Student: How does a binder grip a site that mixes an exposed strand edge with charged and greasy side chains? Our target is a NUDIX domain-containing protein.

Target sequence: MSDHRLPPPGTVVRRTTARVLPVRPDGRVLLLHGWDPLKPQTPYWFTIGGGVEAGETVVQAASRELREEVGVHLPIESLGTPVATNTIEYEWGGCLVIQHQTFFAAAVEGVDVTFANQEQLELETISAHGWWYGDDLEATGQAAHVTIPGLLRQAADAITLRRAS

Starting binder, 88 residues: GIKIEVSADKDDKIRVELTATETDDRGNESVVQMKMAAKSLEELFERLDEFVDYFKYMVPNLSEEQVAAIKKELSDRIKVVWAEIKAR

Tutor: It must satisfy backbone hydrogen bonds while matching the chemistry alongside them. Here the binder's third strand pairs with the target's strand around Ser127 to Trp131, and its first helix lies against nearby side chains. All structures and binding effects are computed, not measured, and may be mistaken. Each step substitutes binder residues in the template, the best design so far.

Student: Tyr57, in the first helix, packs against and hydrogen-bonds to the target's Gln41. How would affinity compare with Tyr57Asn?

Tutor: Predicted affinity is roughly unchanged, so the template stays. Asparagine only grazes the target's Pro40, Gln41 and Pro43, suggesting that the tyrosine's contacts add little here.

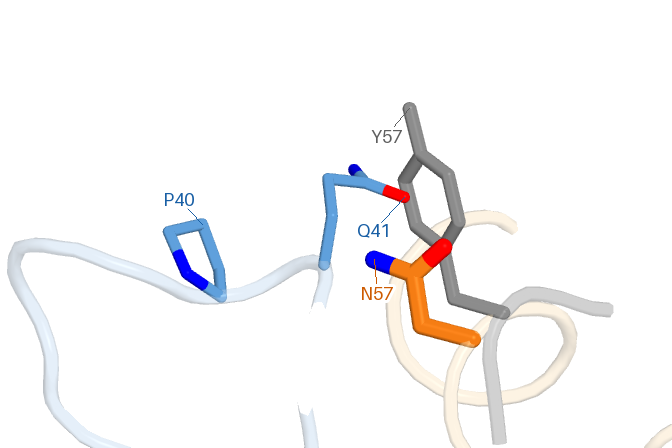
Tyr57Asn near the target's Pro40 and Gln41, with the old side chain gray, the new one orange and target residues blue. The close-ups each come from a single predicted structure, whose polar contacts are dashed; the text goes by what most predictions agree on, which may be fewer bonds.

Student: On the third strand, Glu29 forms a salt bridge with the target's Arg24 and pairs backbones with its Trp131, while Met34 rests on its Ile126. Is Glu29Ile with Met34Phe an improvement or a regression?

Tutor: A predicted regression, with no reliable binding pose. Isoleucine cannot form the salt bridge, but either substitution could be responsible.

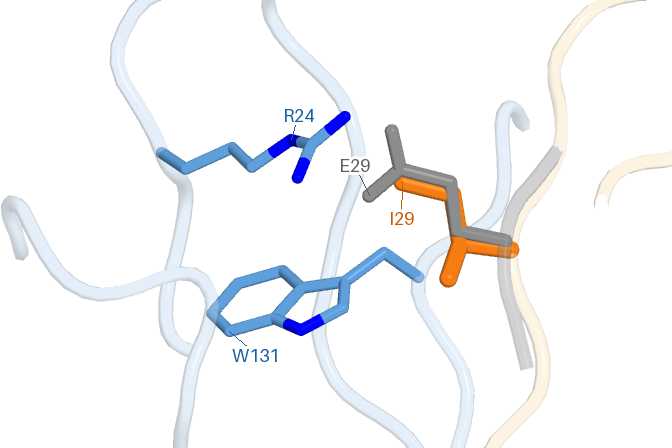
Glu29Ile beside the target's Arg24 and Trp131.

Student: Does Glu29Ile alone, at that same salt bridge, bind more tightly than the template?

Tutor: No, far less tightly in the prediction, again without a dependable pose. This substitution is enough to do harm, probably by depriving the target's Arg24 of its partner.

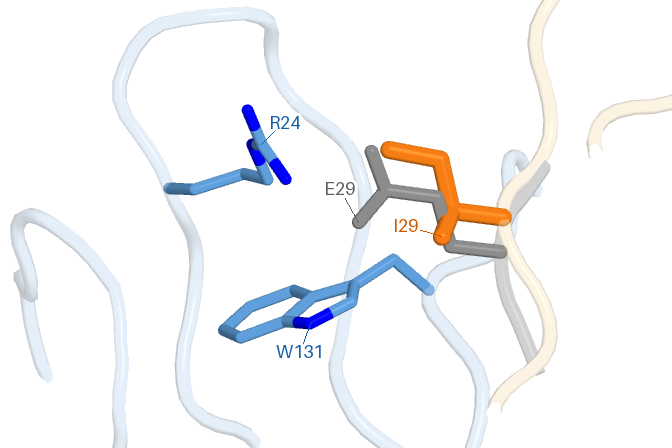
Glu29Ile with the target's Arg24 and Trp131.

Student: Gln33 pairs backbones with the target's Ser127, and the helix's Tyr54 leans on its Ile126. Do Gln33Leu and Tyr54Arg make a weaker binder?

Tutor: A stronger one is predicted, and it becomes the template. Leucine keeps the pairing and adds packing on the target's Thr114, while arginine just brushes its Glu124. Nonpolar contact or favorable charge might help, but neither substitution can be credited separately.

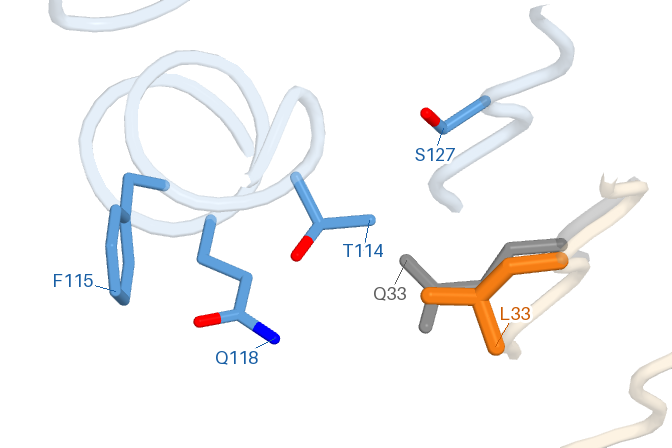
Gln33Leu among the target's Thr114, Phe115, Gln118 and Ser127.

Student: Asn28 hydrogen-bonds to the target's Arg28, Asp136 and Tyr133 backbone, and packs on its Trp132. Tyr57 touches the target's Pro40 and Gln41. Do Asn28Ser and Tyr57Phe disrupt association?

Tutor: Yes, severely in the model, which finds no convincing pose. I suspect serine is too short to sustain the amide's network, though phenylalanine also lacks tyrosine's hydroxyl.

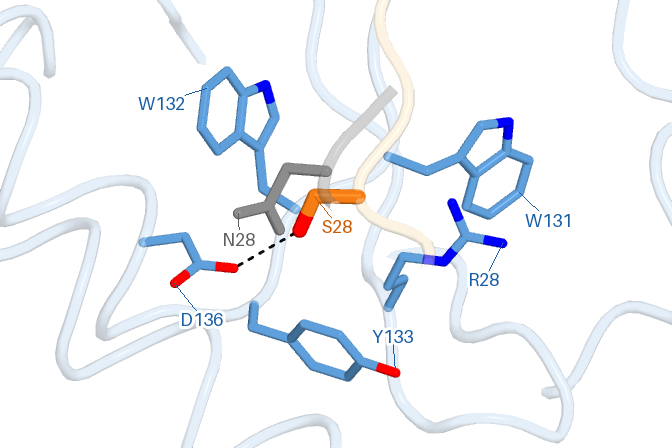
Asn28Ser amid the target's Arg28, Trp131, Trp132, Tyr133 and Asp136.

Student: Arg26, in a loop, forms a salt bridge with the target's Asp136, as Glu29 does with its Arg24. Imagine Arg26Glu with Glu29Leu: how would affinity compare?

Tutor: Expected affinity is much lower, and the pose is uncertain. Both bridges become impossible, and Glu26 would presumably repel the target's aspartate.

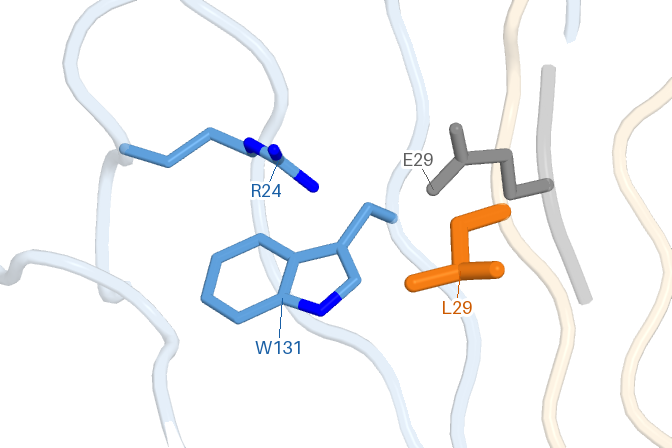
Glu29Leu beside the target's Arg24 and Trp131.

Student: At the contacts with the target's Asp136 and its Pro40 and Gln41, is Arg26Lys with Tyr57Ser a gain or a loss?

Tutor: A predicted loss. Lysine keeps the salt bridge, while serine makes no lasting contact. Lost packing may matter, but asparagine was tolerated at 57 earlier, so lysine could be a poorer partner than it looks.

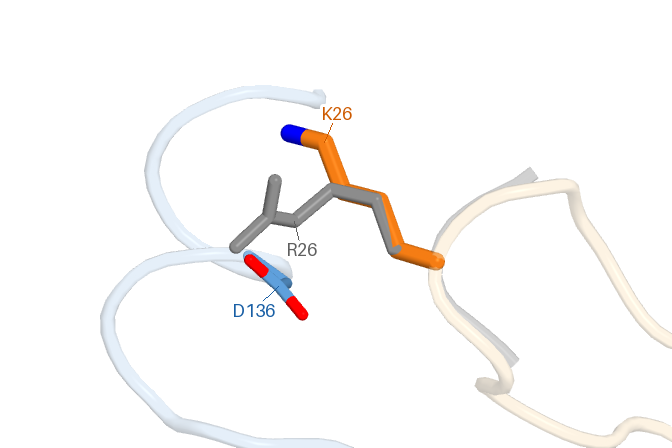
Arg26Lys next to the target's Asp136.

Student: Back at the bridge to the target's Arg24, does Glu29Gln bind more tightly?

Tutor: No, less tightly, by prediction. Glutamine retains the backbone pairing and hydrogen-bonds to that arginine, but forms no salt bridge. With the shape so similar, the charge itself seems to count.

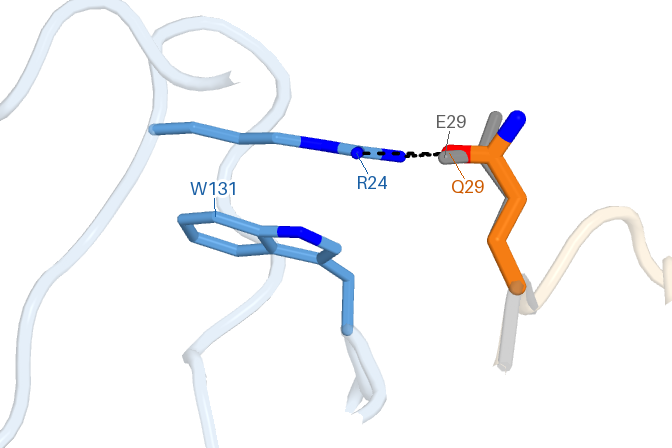
Glu29Gln facing the target's Arg24 and Trp131.

Student: Met58, in the helix, packs on the target's His33 and Trp35. Would Met58Arg, with Glu29Phe at the Arg24 bridge, weaken binding?

Tutor: Yes, greatly, as modelled, and no pose is trustworthy. Losing the acid could suffice, so arginine's own effect is unknown.

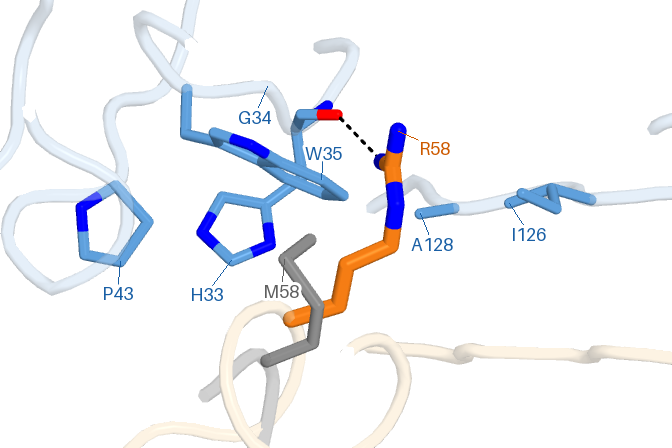
Met58Arg among the target's His33, Gly34, Trp35, Pro43, Ile126 and Ala128.

Student: Asp24, on the second strand, only skims the target's Trp132. Does Asp24Gln disrupt association?

Tutor: Yes, predicted association suffers. Glutamine makes the same faint contact, but the binder's Arg26 and Asn28 lose their hydrogen bonds to the target's Arg28, which now forms a salt bridge with Glu29. The aspartate may help organize this polar cluster.

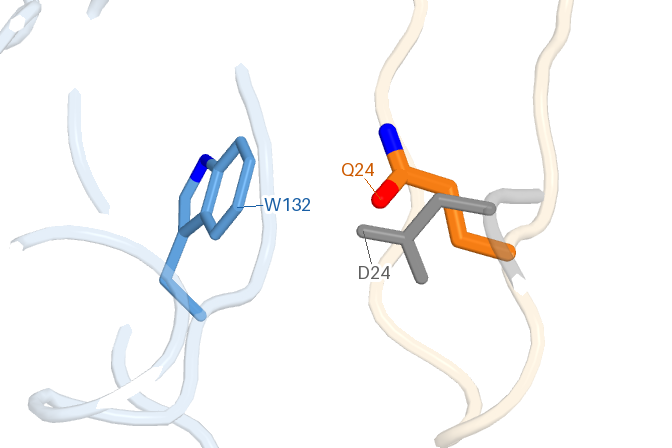
Asp24Gln near the target's Trp132.

Student: Met34 lies against the target's Ile126. Where would Met34Val leave affinity?

Tutor: Lower, the model suggests. Valine still touches that isoleucine, but a short, branched side chain may cover it less well.

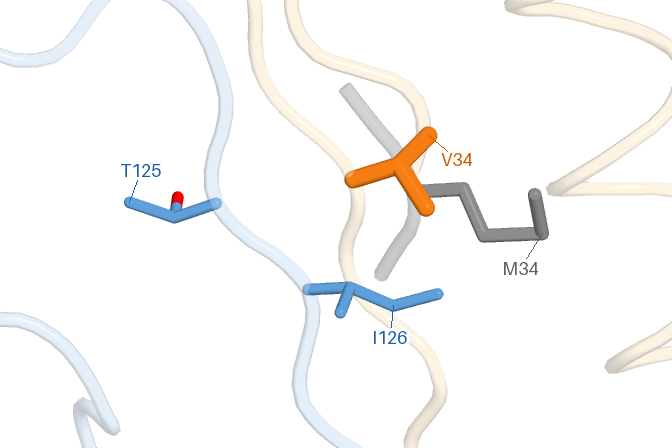
Met34Val alongside the target's Thr125 and Ile126.

Student: And is Met58Val, against the target's His33 and Trp35, an improvement or a regression?

Tutor: A computed regression. Valine keeps the tryptophan contact but loses the histidine, so methionine's reach appears useful.

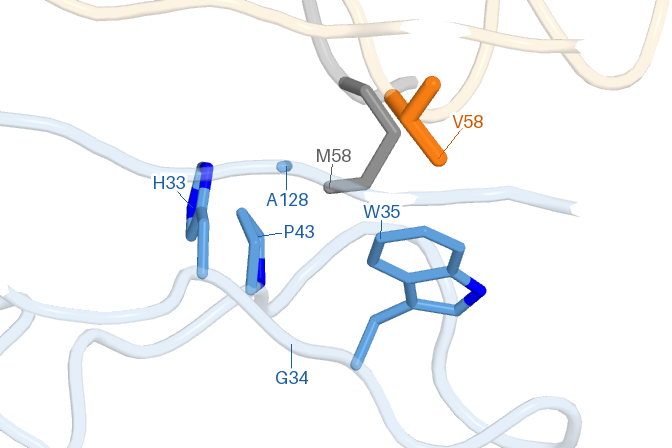
Met58Val near the target's His33, Gly34, Trp35, Pro43 and Ala128.

Student: Ser30, on the third strand, sits against the target's Trp45. Does Ser30Asn tighten binding?

Tutor: No, it is predicted to loosen it greatly. Asparagine still meets the tryptophan, and Glu29 gains packing on the target's Trp131, so the contacts don't explain the drop. Perhaps the larger amide is crowded.

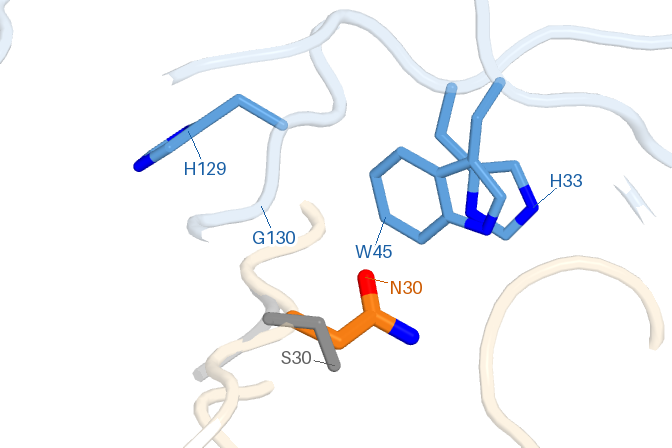
Ser30Asn among the target's His33, Trp45, His129 and Gly130.

Student: Val31 pairs backbones with the target's His129 and packs against it. Does Val31Arg give a weaker binder?

Tutor: A stronger one, by prediction, and this is now the template. The contacts stay the same, leaving the cause unclear. Attraction to the target's nearby Asp112 is conceivable, though no salt bridge appears.

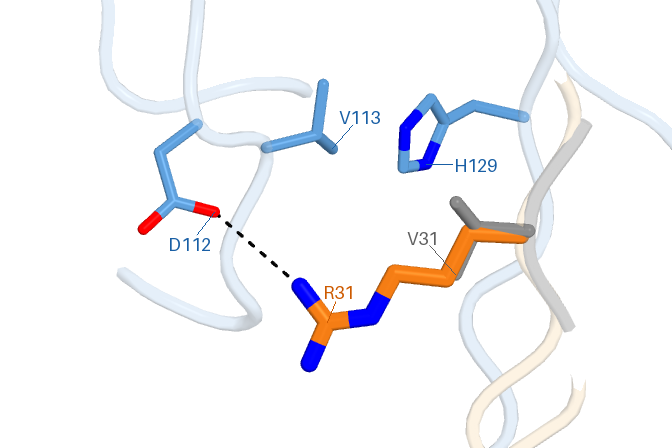
Val31Arg near the target's Asp112, Val113 and His129.

Student: Arg77, in the second helix, has no stable target contact. Does Arg77Ala disturb association?

Tutor: No, modelled association is about the same, and the template is kept. Alanine makes no contact either, as fits a position away from the interface.

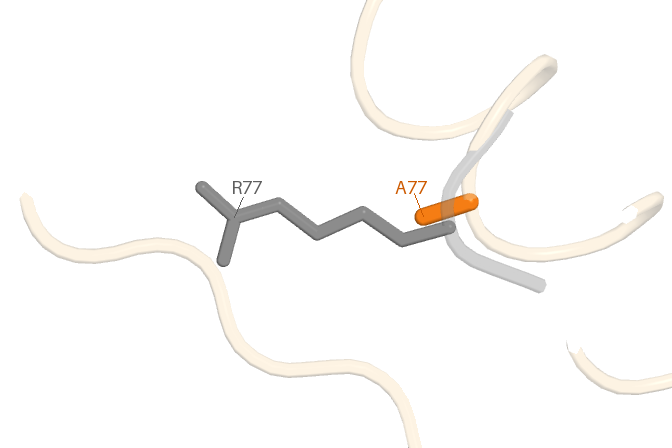
Arg77Ala, with no target residue close enough to show.

Student: Pro60, in a loop, also lacks a stable contact. How would Pro60Lys compare?

Tutor: Its predicted affinity is higher, so it joins the template. Lysine has no steady partner, so contacts offer no explanation. Altered loop flexibility or overall charge is only a guess.

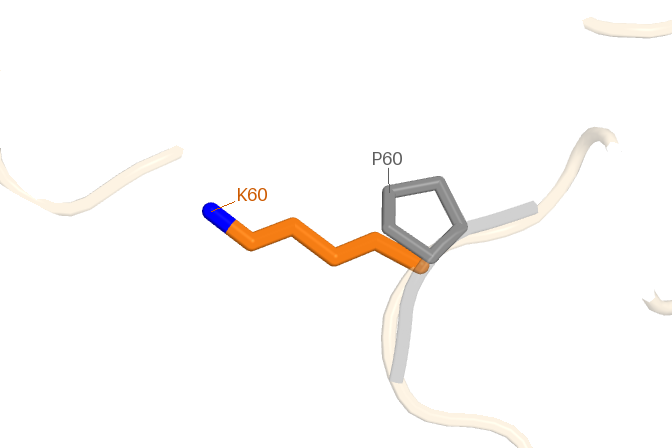
Pro60Lys, with no target residue within drawing range.

Student: Arg15, on the second strand, has no regular target partner, while Tyr57 packs on the target's Pro40 and Gln41. Is Arg15Ser with Tyr57His better or worse?

Tutor: Worse for predicted binding. Serine makes no contact, and histidine keeps only Gln41. The binder's Arg54 leaves the target's Pro40 for a salt bridge with its Glu124, which loses contact with the binder's Met36. That rearrangement may be costly, but either substitution could cause it.

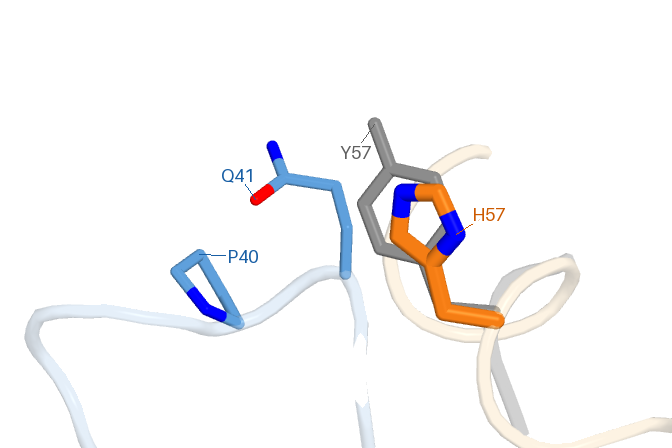
Tyr57His beside the target's Pro40 and Gln41.

Student: Leu33 pairs backbones with the target's Ser127. Arg54 packs on its Trp35, Pro40 and Ile126 and hydrogen-bonds to the Pro40 backbone. Do Leu33Lys and Arg54Glu bind more tightly?

Tutor: No, far less tightly in the model. Lysine preserves the pairing, but glutamate retains only Trp35, and the binder's Met58 loses the target's Pro43. Glutamate cannot donate arginine's hydrogen bond and may repel the target's Glu124, although lysine could share the blame.

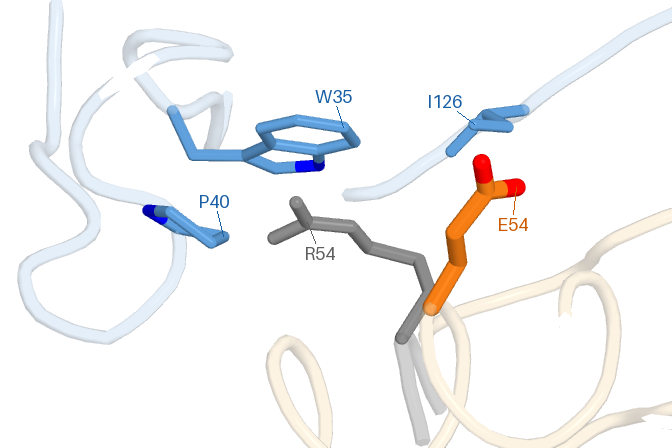
Arg54Glu near the target's Trp35, Pro40 and Ile126.

Student: Which design comes out best overall?

Tutor: The one carrying Gln33Leu, Tyr54Arg, Val31Arg and Pro60Lys. It has a confidently modelled interface and is predicted to bind far better than the start.

Final sequence: GIKIEVSADKDDKIRVELTATETDDRGNESRVLMKMAAKSLEELFERLDEFVDRFKYMVKNLSEEQVAAIKKELSDRIKVVWAEIKAR

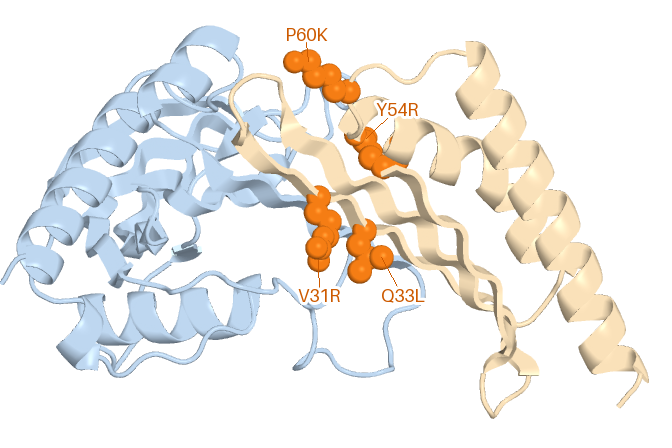
The final complex, with the target pale blue, the binder pale orange and side chains differing from the start as orange spheres.

Student: So what does this target want from a binder?

Tutor: The predictions favor a strand whose residues 29, 31, 33 and 35 pair backbones with the target's Trp131, His129, Ser127 and Thr125. At its polar end, they favor an acid at 29 for the target's Arg24, aspartate at 24, and small serine at 30 against its Trp45. Arg26 and Asn28, facing the target's Asp136, look worth keeping, though neither was changed alone.

Further along, they prefer long methionines at 34 and 58, against the target's Ile126 and its His33 and Trp35. Leu33 and Arg54 help as a pair, while Arg31 and Lys60 help for unclear reasons. Avoid removing the charge at 29, putting asparagine at 30, shortening either methionine to valine, or combining lysine at 33 with an acid at 54.